# Side-chain replacements in an antibody Fv against a UDP-glucose target

An arginine on a loop of the target sits between the two chains of the starting antibody Fv, with a salt bridge to each. The target is a protein, or possibly one domain of it, identified here as UDP-glucose. All structures and binding outcomes below come from computational prediction, and none has been measured experimentally.

Target sequence: MAPVQVKKICCIGAGYVGGPTCAVIALKCPDIQVTIVDLNQARVDAWNSPDFALPIYEPGLVDVVKEARGRNLFFSTDVDKGIQEADLIFVSVNTPTKKSGVGAGLLLT

Starting Fv: VH: DVQLQESGPGLVKPSQSLSLTCTVTGYSKIDDYNWNWIRQFPGNELEWMGYISLLGRIHYNPSLKSRISITRDTSKNQFFLQLNPVTTEDTATYYCARESGYIGGLAYWGQGTLVTVSA VL: DIKMTQSPSLMSASPGEKVTMTCSASSSLRVVYWYQQKPRSSPKPWIYLTSNLVSGVPARFSGSGSGTSYSLTISSMEAEDAATYYCQQRNSFPDTFGAGTKLEIK

A model of the two together, with the target as the first chain:
């Protein structure tokens, strides 16, 4: 029995929930390429900042991004390309609260 | 600037252990970056051997999994490679390299050290 | 393992010629990395994330590609560009390198 292999994940939403959550997925699953997409260019630029001026403060998050960014963690505004290339799409729509999963969903491609 | 220097024996006998040290100098601390071992065979083929991350996570090339160990010592600002046992097929130039969290590649390489495995 | 195939293995170019070398992957990738290596020296990072030049790399170099097909281009060959160029994928463990393209000056 051959398991289905997920090699590319697209996370829609680089906000308060999607950014940290999908960054940790990239860290924990180094064989999976994780692309976090968001239309907000300023937010994507902050996630890509050379000095790790991330748009969200969370203890340990900078170290996660330091380990995985550029290897198997990517941030992009090209939502269509991210979706087209993904084996699995994690939808993390932004909410005004910390509650993860309110708008999160799973869409297989 | 960061400097990496490989050190260890240049000649190792088959069936014995290869041990290399990468000494890191400059303002680059071992627990702030990801560190890799790469080797280059006499025919110039490059092989990634494995890495140890800033968080202490370790990943090995599966082709070496039963023989390789990568460790670090943050107090000495060093990380280490052990390959045991070795054969003549392990003759290569061994490099240590630091990743860059910004560019995502192998940004700094040591000068390399040739290790010959020969009876 | 993802196999990286570089072509050609050896090429020559006269000063001023445009040079293009390719790197193909056995599986689709997001990005590749390129390294320049001269004799008796360690590899140097050259192009990162497919198309970005490492600081200090001359503007005549460029990188492009997506999916399984990537290339490094020199718009106008100079003698100092003679070297071996390696592509690398880091998308999936283990990291893998191509066998290299050796570029010589005519």
């Amino acid at each position: 029995m051959a398991p289905v292999q997920v090699k590319k994940i697209c996370c829609i939403g680089a906000g308060y929930v999607g950014g940290p959550t999908c960054a940790v997925i990239a860290l924990k699953c180094p064989d999976i390429q994780v692309t976090i997409v968001d239309l907000n260019q300023a937010r994507v630029d902050a996630w890509n900042s050379p000095d790790f001026a991330l748009p969200i403060y969370e203890p340990g998050l900078v170290d996660v991004v330091k380990e995985a960014r550029g290897r198997n963690l990517f941030f992009s505004t090209d939502v269509d390309k991210g979706i087209q290339e993904a084996d699995l799409i994690f939808v993390s729509v932004n909410t005004p609260t910390k509650k993860s999963g309110v708008g999160a969903g799973l869409l297989l491609t | 600037d960061v400097q990496l220097q490989e050190s260890g024996p240049g000649l190792v006998k088959p069936s014995q252990s290869l041990s290399l040290t990468c000494t890191v100098t400059g303002y680059s601390k071992i627990d702030d970056y990801n560190w890799n071992w790469i080797r280059q065979f006499p025919g110039n083929e490059l092989e990634w051997m494995g890495y140890i991350s800033l968080l202490g996570r370790i990943h090995y090339n599966p082709s070496l999994k039963s023989r390789i160990s990568i460790t670090r010592d943050t107090s000495k600002n060093q990380f280490f490679l052990q390959l045991n046992p070795v054969t003549t097929e392990d003759t290569a130039t061994y490099y240590c390299a630091r990743e860059s969290g910004y560019i995502g590649g192998l940004a700094y390489w040591g000068q390399g050290t040739l290790v010959t495995v020969s009876a | 393992d993802i196999k990286m195939t570089q072509s050609p293995s050896l090429m020559s170019a006269s000063p001023g010629e445009k040079v293009t070398m390719t790197c193909s992957a056995s599986s689709s990738l997001r990005v590749v990395y390129w390294y320049q290596q001269k004799p008796r020296s360690s590899p140097k990072p050259w192009i990162y994330l497919t198309s970005n030049l490492v600081s200090g790399v001359p503007a005549r170099f460029s990188g492009s590609g997506s999916g399984t097909s990537y290339s490094l281009t020199i718009s106008s060959m100079e003698a100092e560009d003679a070297a071996t160029y390696y592509c690398q994928q880091r998308n999936s463990f283990p990291d893998t390198f191509g066998a290299g393209t050796k570029l010589e000056i005519k």

Numbering runs sequentially along each chain, not by an antibody scheme. Antibody residues are labelled heavy-chain or light-chain; all others, including that arginine, R71, belong to the target. Each mutant is compared with the parent sequence, the best design up to that point.

## 1. Heavy-chain Y102N

Heavy-chain Y102, in CDR-H3, rests against P50 in a target loop. With asparagine there, computed binding is essentially unchanged, and the parent sequence stays. The asparagine still touches P50, and its backbone hydrogen-bonds to R69, suggesting that the aromatic ring is dispensable.

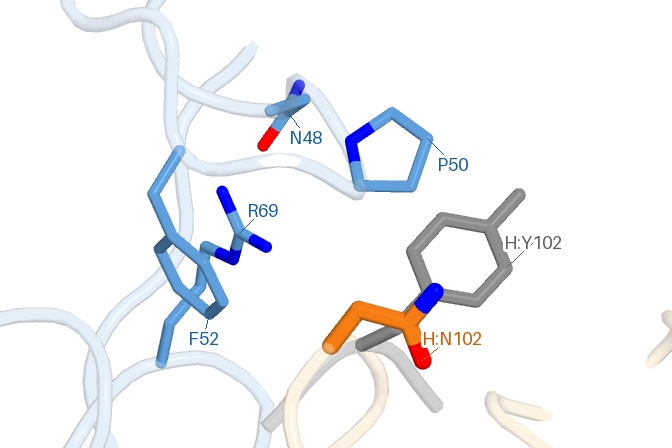
Heavy-chain Y102N near P50, F52 and R69, with the old side chain gray, the new one orange and target residues blue. These views use one predicted model apiece and draw its polar contacts as dashes; the description keeps to bonds found in a majority of the models.

## 2. Light-chain R90I

Light-chain R90, in CDR-L3, lies against R71, bringing like charges together. The mutant is predicted to bind better and becomes the parent sequence. Isoleucine keeps the packing without the charge, so relief of repulsion is the likely reason.

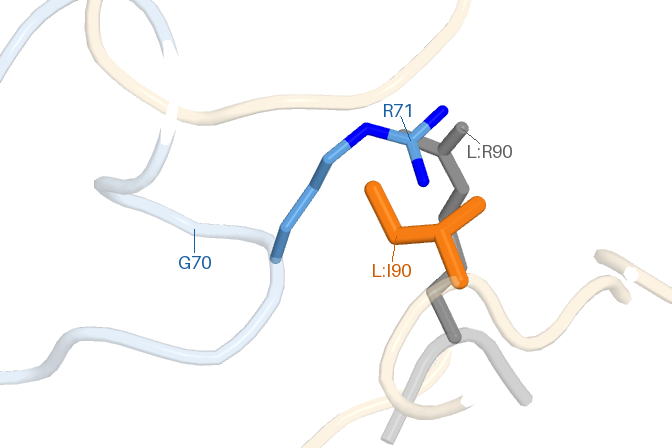
Light-chain R90I beside target G70 and R71.

## 3. Heavy-chain N36G + light-chain S92D

Heavy-chain N36, just after CDR-H1, grazes R71, and light-chain S92, in CDR-L3, grazes D31. Predicted affinity decreases sharply, and the pair is dropped. The mutant has no reliable modelled placement. The new aspartate may repel D31, or glycine may loosen the loop's base; the two effects cannot be separated.

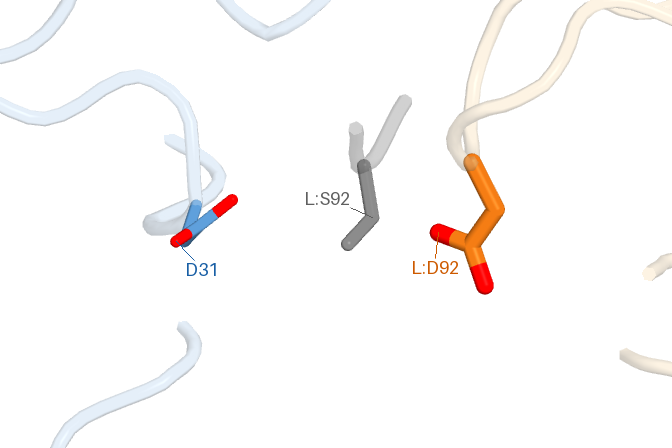
Light-chain S92D with target D31.

## 4. Heavy-chain G104Y + light-chain F93R

Heavy-chain G104, in CDR-H3, lightly touches R69 and G70, while light-chain F93, in CDR-L3, lies against P30 and R71. This mutant is predicted to bind far more weakly and is discarded. Its position on the target is uncertain. Tyrosine may crowd the loop, and arginine trades a packing ring for a probable repulsion with R71.

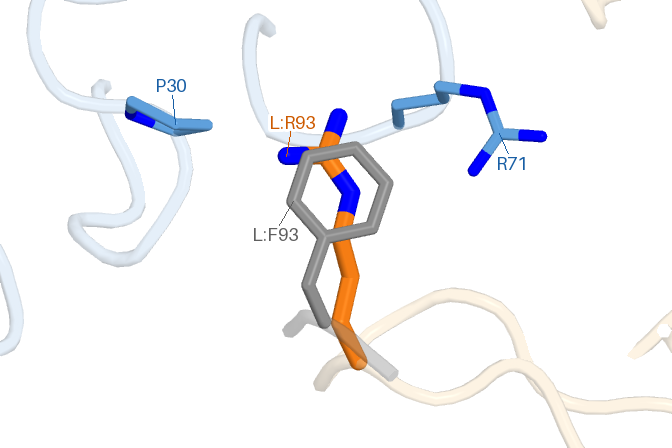
Light-chain F93R with target P30 and R71.

## 5. Heavy-chain R57E + Y102I

Heavy-chain R57, in CDR-H2, touches helical L27 and forms a salt bridge with E67, though it also lies near the positive K28. Heavy-chain Y102 now contacts P50 and F52, with a backbone hydrogen bond to R69. Computed binding goes down steeply, so neither replacement is kept. No dependable complex emerges. Reversing the charge opposite E67 is a plausible cause, although isoleucine may contribute.

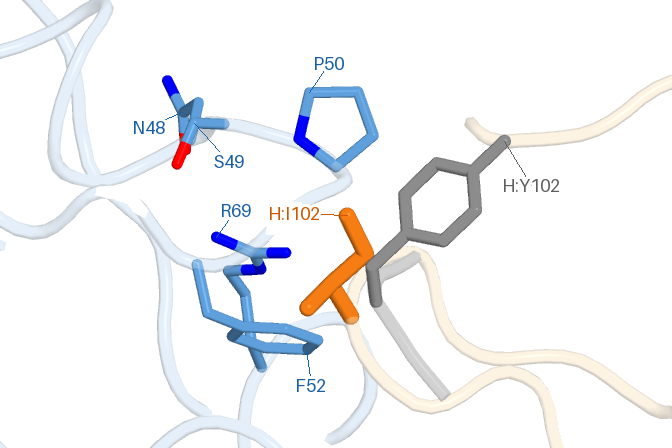
Heavy-chain Y102I, laid onto the earlier design's pose, near target P50, F52 and R69.

## 6. Heavy-chain Y102F + light-chain L49R

Heavy-chain Y102 has the same contacts, and light-chain L49, in CDR-L2, skims G70 and F74. The mutant is predicted to bind much worse, leaving the parent sequence in place. Phenylalanine retains only P50, the arginine finds no stable partner, and light-chain F93 loses R71. Since asparagine is tolerated at heavy-chain 102, the added charge seems more suspect than the missing hydroxyl.

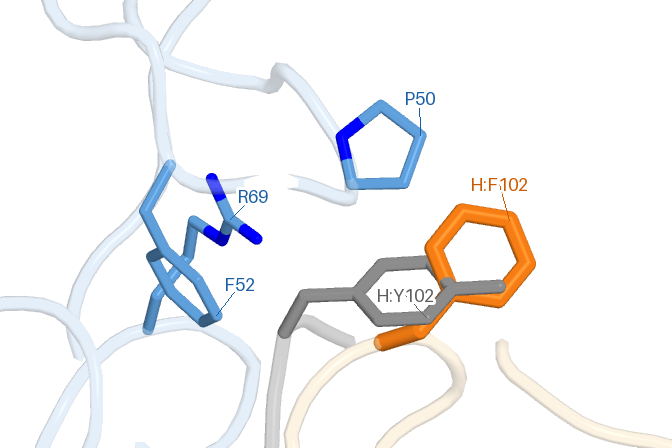
Heavy-chain Y102F near target P50, F52 and R69.

## 7. Heavy-chain N34D + light-chain S28G

Heavy-chain N34, in CDR-H1, sits against E67 and hydrogen-bonds to its backbone. Light-chain S28, in CDR-L1, hydrogen-bonds to K8 and, through backbone, to Q33, both on strands. Predicted affinity decreases greatly, and the mutant is set aside. It cannot be placed with confidence. Both replacements remove side-chain hydrogen-bond donors, and aspartate probably also repels E67.

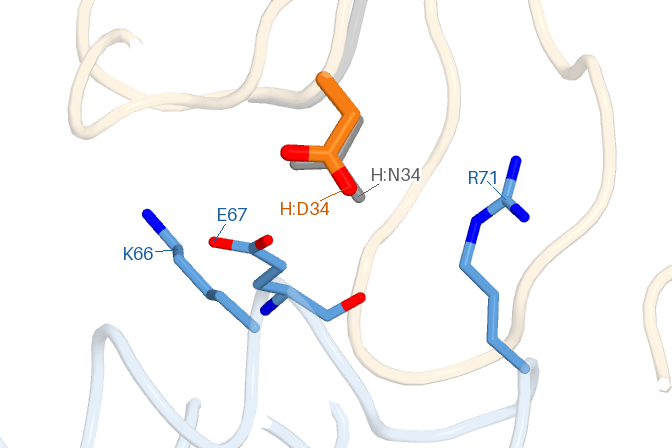
Heavy-chain N34D, laid onto the earlier design's pose, near target K66, E67 and R71.

## 8. Light-chain R30A + N91Q

Light-chain R30, in CDR-L1, leans on F74, and light-chain N91, in CDR-L3, hydrogen-bonds to the R71 backbone. Computed binding goes up, and both replacements are carried forward. Alanine fits against Q33 and F74, glutamine only brushes P30, Q33 and R71, and light-chain F93 loses R71. These contacts hardly explain the gain, though removing a positive charge near K8 may help.

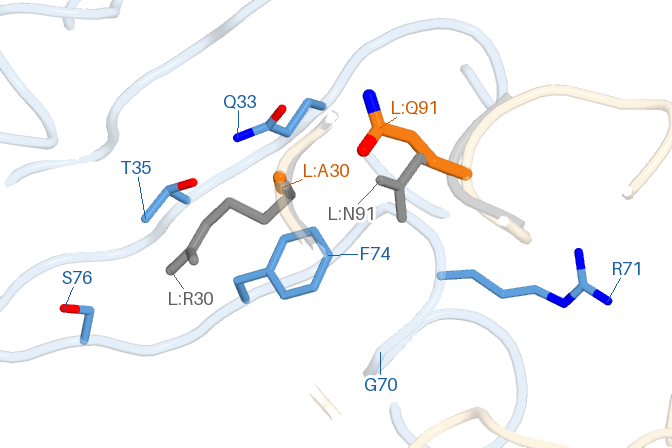
Light-chain R30A + N91Q near target Q33, R71 and F74.

## 9. Heavy-chain W35S + Y102E

Heavy-chain W35, at the end of CDR-H1, has no persistent target contact; heavy-chain Y102 touches P50 and makes its backbone bond to R69. The mutant is predicted to bind more tightly and becomes the parent sequence. Serine stays off the target, glutamate keeps P50, and light-chain F93 regains R71. Heavy-chain D32 loses a salt bridge to K66, and heavy-chain R57 a hydrogen bond to the L27 backbone. An acid may suit the vicinity of R69, but no salt bridge appears, so the cause remains open.

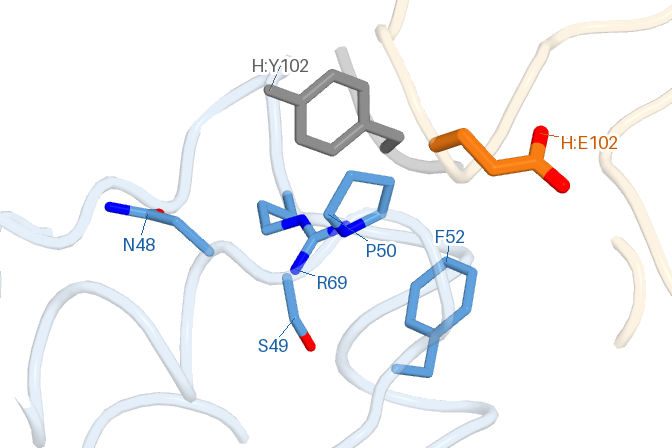
Heavy-chain Y102E near target P50, F52 and R69.

## 10. Heavy-chain Y51D + light-chain L49Q

Heavy-chain Y51, in CDR-H2, lies against R71, while light-chain L49 skims G70 and F74. Computed binding goes down markedly, and the pair is rejected. Yet aspartate forms a salt bridge with R71, heavy-chain E102 gains a backbone bond to R69, and light-chain Q91 packs against Q33. The glutamine at light-chain 49 only grazes G70. The new polar contacts may not repay the loss of the tyrosine ring or the leucine.

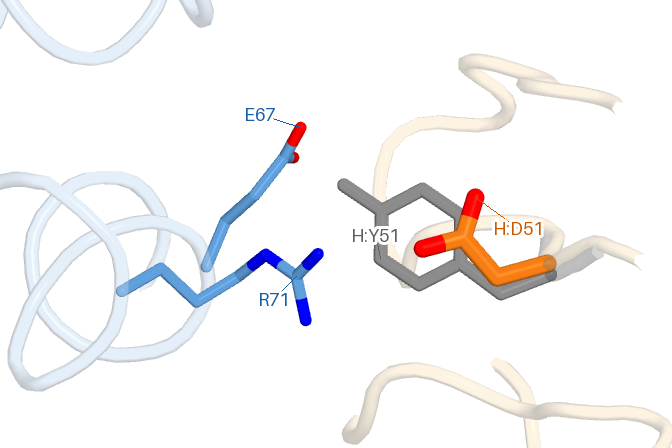
Heavy-chain Y51D with target E67 and R71.

## 11. Heavy-chain Y33D + G104P

Heavy-chain Y33, in CDR-H1, just reaches K66, and heavy-chain G104 now has no lasting target contact. Predicted affinity holds about level, so the parent sequence remains. Proline settles against G70, whereas aspartate finds no partner. Heavy-chain R57 regains its bond to L27 and light-chain Q91 packs against Q33, but heavy-chain N34 loses its packing with E67. Gains and losses may cancel.

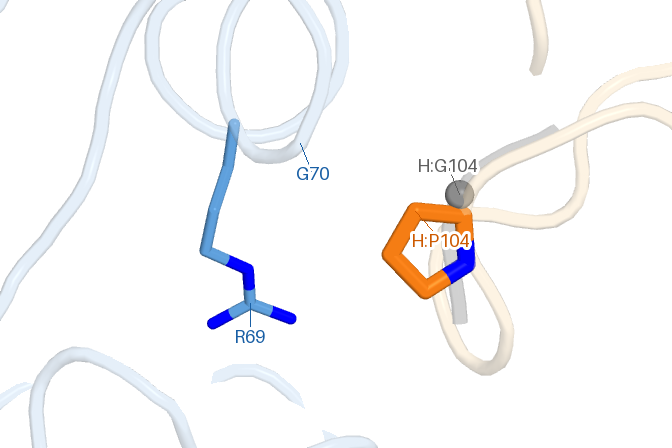
Heavy-chain G104P beside target R69 and G70.

## 12. Heavy-chain Y33N

This replacement again removes the tyrosine that just reaches K66. The mutant is predicted to bind about as well as the parent sequence and is not adopted. Asparagine makes no stable contact, suggesting that the original touch contributes little.

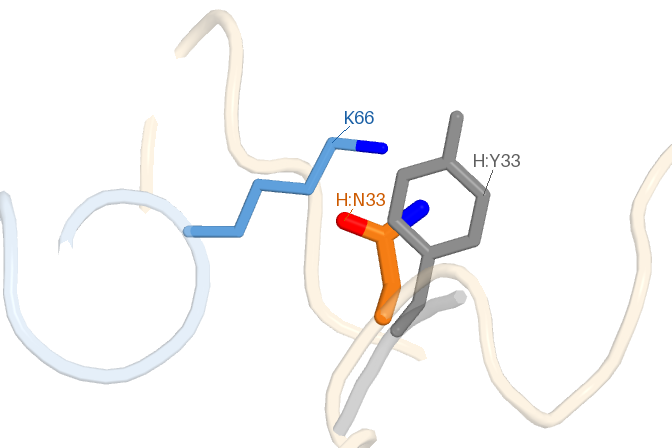
Heavy-chain Y33N near target K66.

## 13. Heavy-chain G104P + L106A

Neither of these CDR-H3 residues makes a lasting target contact in the parent sequence. Predicted affinity increases, and both replacements are retained. Proline again meets G70, while alanine stays off the target. Heavy-chain D32 gains a backbone bond to K66, heavy-chain Y33 packs against K66 and light-chain Q91 against Q33, although heavy-chain N34 loses its packing with E67. The pair may reshape CDR-H3 favorably, but proline gives no gain in mutant 11, and neither replacement is tested alone.

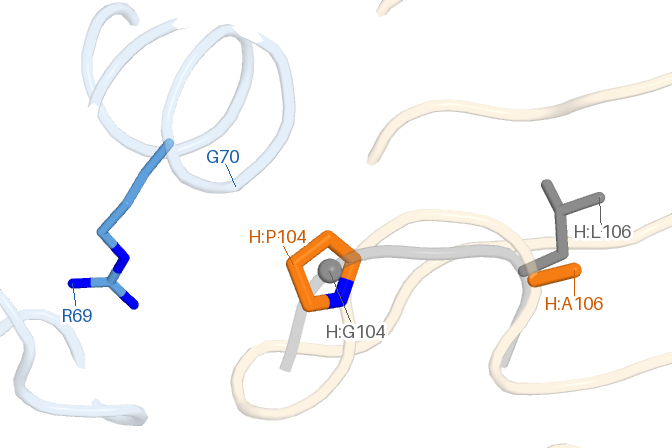
Heavy-chain G104P + L106A, with target R69 and G70.

## 14. Heavy-chain N34W + light-chain L49I

Heavy-chain N34 hydrogen-bonds to the E67 backbone, and light-chain L49 grazes G70. The mutant is predicted to bind far worse and is not kept. Tryptophan preserves the bond and presses against E67 and R71, heavy-chain L55 gains E67, and isoleucine loses touch with the target. Heavy-chain D32 and Y33 lose K66, and heavy-chain S53 stops packing against E67. The bulky ring may displace its neighbors, though isoleucine could share the blame.

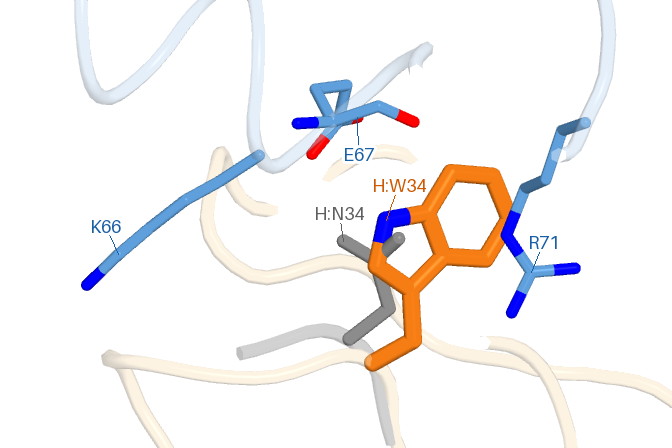
Heavy-chain N34W near target K66, E67 and R71.

## 15. Heavy-chain L54Y

Heavy-chain L54, in CDR-H2, lies along the helix bearing D63, K66 and E67. Computed binding goes down, and leucine stays. Tyrosine keeps those contacts and hydrogen-bonds to the side chain and backbone of D63, while light-chain A30 gains Q33. However, heavy-chain Y33 loses K66, heavy-chain N34 its bond to E67, and heavy-chain L55 its contact with L27. The larger ring probably disturbs the surrounding fit.

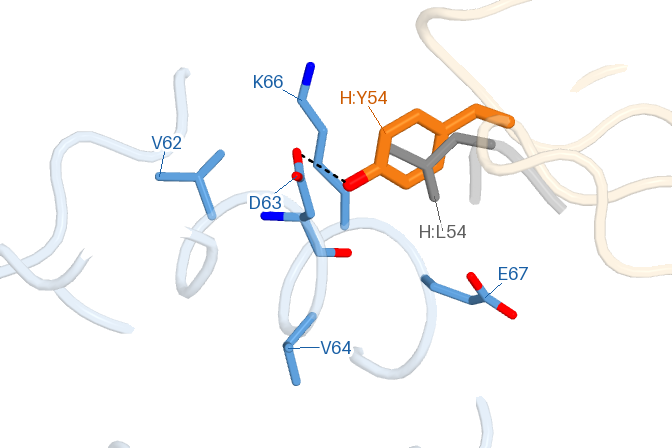
Heavy-chain L54Y with target D63, K66 and E67.

## The best design and what the target favors

Mutant 13 is the best design overall, predicted to bind far better than the starting Fv through a confidently modelled interface. It carries heavy-chain W35S + Y102E + G104P + L106A and light-chain R30A + N91Q + R90I.

Final Fv: VH: DVQLQESGPGLVKPSQSLSLTCTVTGYSKIDDYNSNWIRQFPGNELEWMGYISLLGRIHYNPSLKSRISITRDTSKNQFFLQLNPVTTEDTATYYCARESGEIPGAAYWGQGTLVTVSA VL: DIKMTQSPSLMSASPGEKVTMTCSASSSLAVVYWYQQKPRSSPKPWIYLTSNLVSGVPARFSGSGSGTSYSLTISSMEAEDAATYYCQQIQSFPDTFGAGTKLEIK

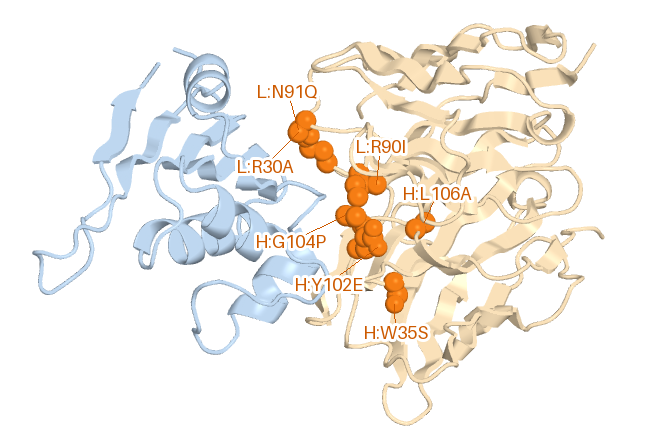
The final complex, with the target pale blue, the Fv pale orange and side chains that differ from the start as orange spheres.

Around R71, the predictions favor acids at heavy-chain E99 and light-chain D95, rings at heavy-chain Y51 and light-chain F93, and an uncharged packing residue at light-chain 90, the only improvement traced to a single replacement.

At E67 and its helix, they favor small hydrogen-bond donors at heavy-chain N34 and S53, a positive charge at heavy-chain R57, and leucine over tyrosine at heavy-chain 54. Heavy-chain L55 covers L27 and D63. On the strands, light-chain S28 and Q91 supply hydrogen bonds to K8 and Q33, while the small nonpolar light-chain A30 and V31 cover F74. Heavy-chain P104 fits against G70, and heavy-chain 102 accepts polar residues beside P50.

The predictions discourage positive charge beside R71, acids facing E67 or D31, and added bulk against the helix, although much of this evidence comes from paired replacements. Light-chain L49 is safest left alone, since every pair that alters it lowers computed binding sharply. An extra salt bridge or hydrogen bond does not by itself raise predicted affinity when the surrounding fit suffers.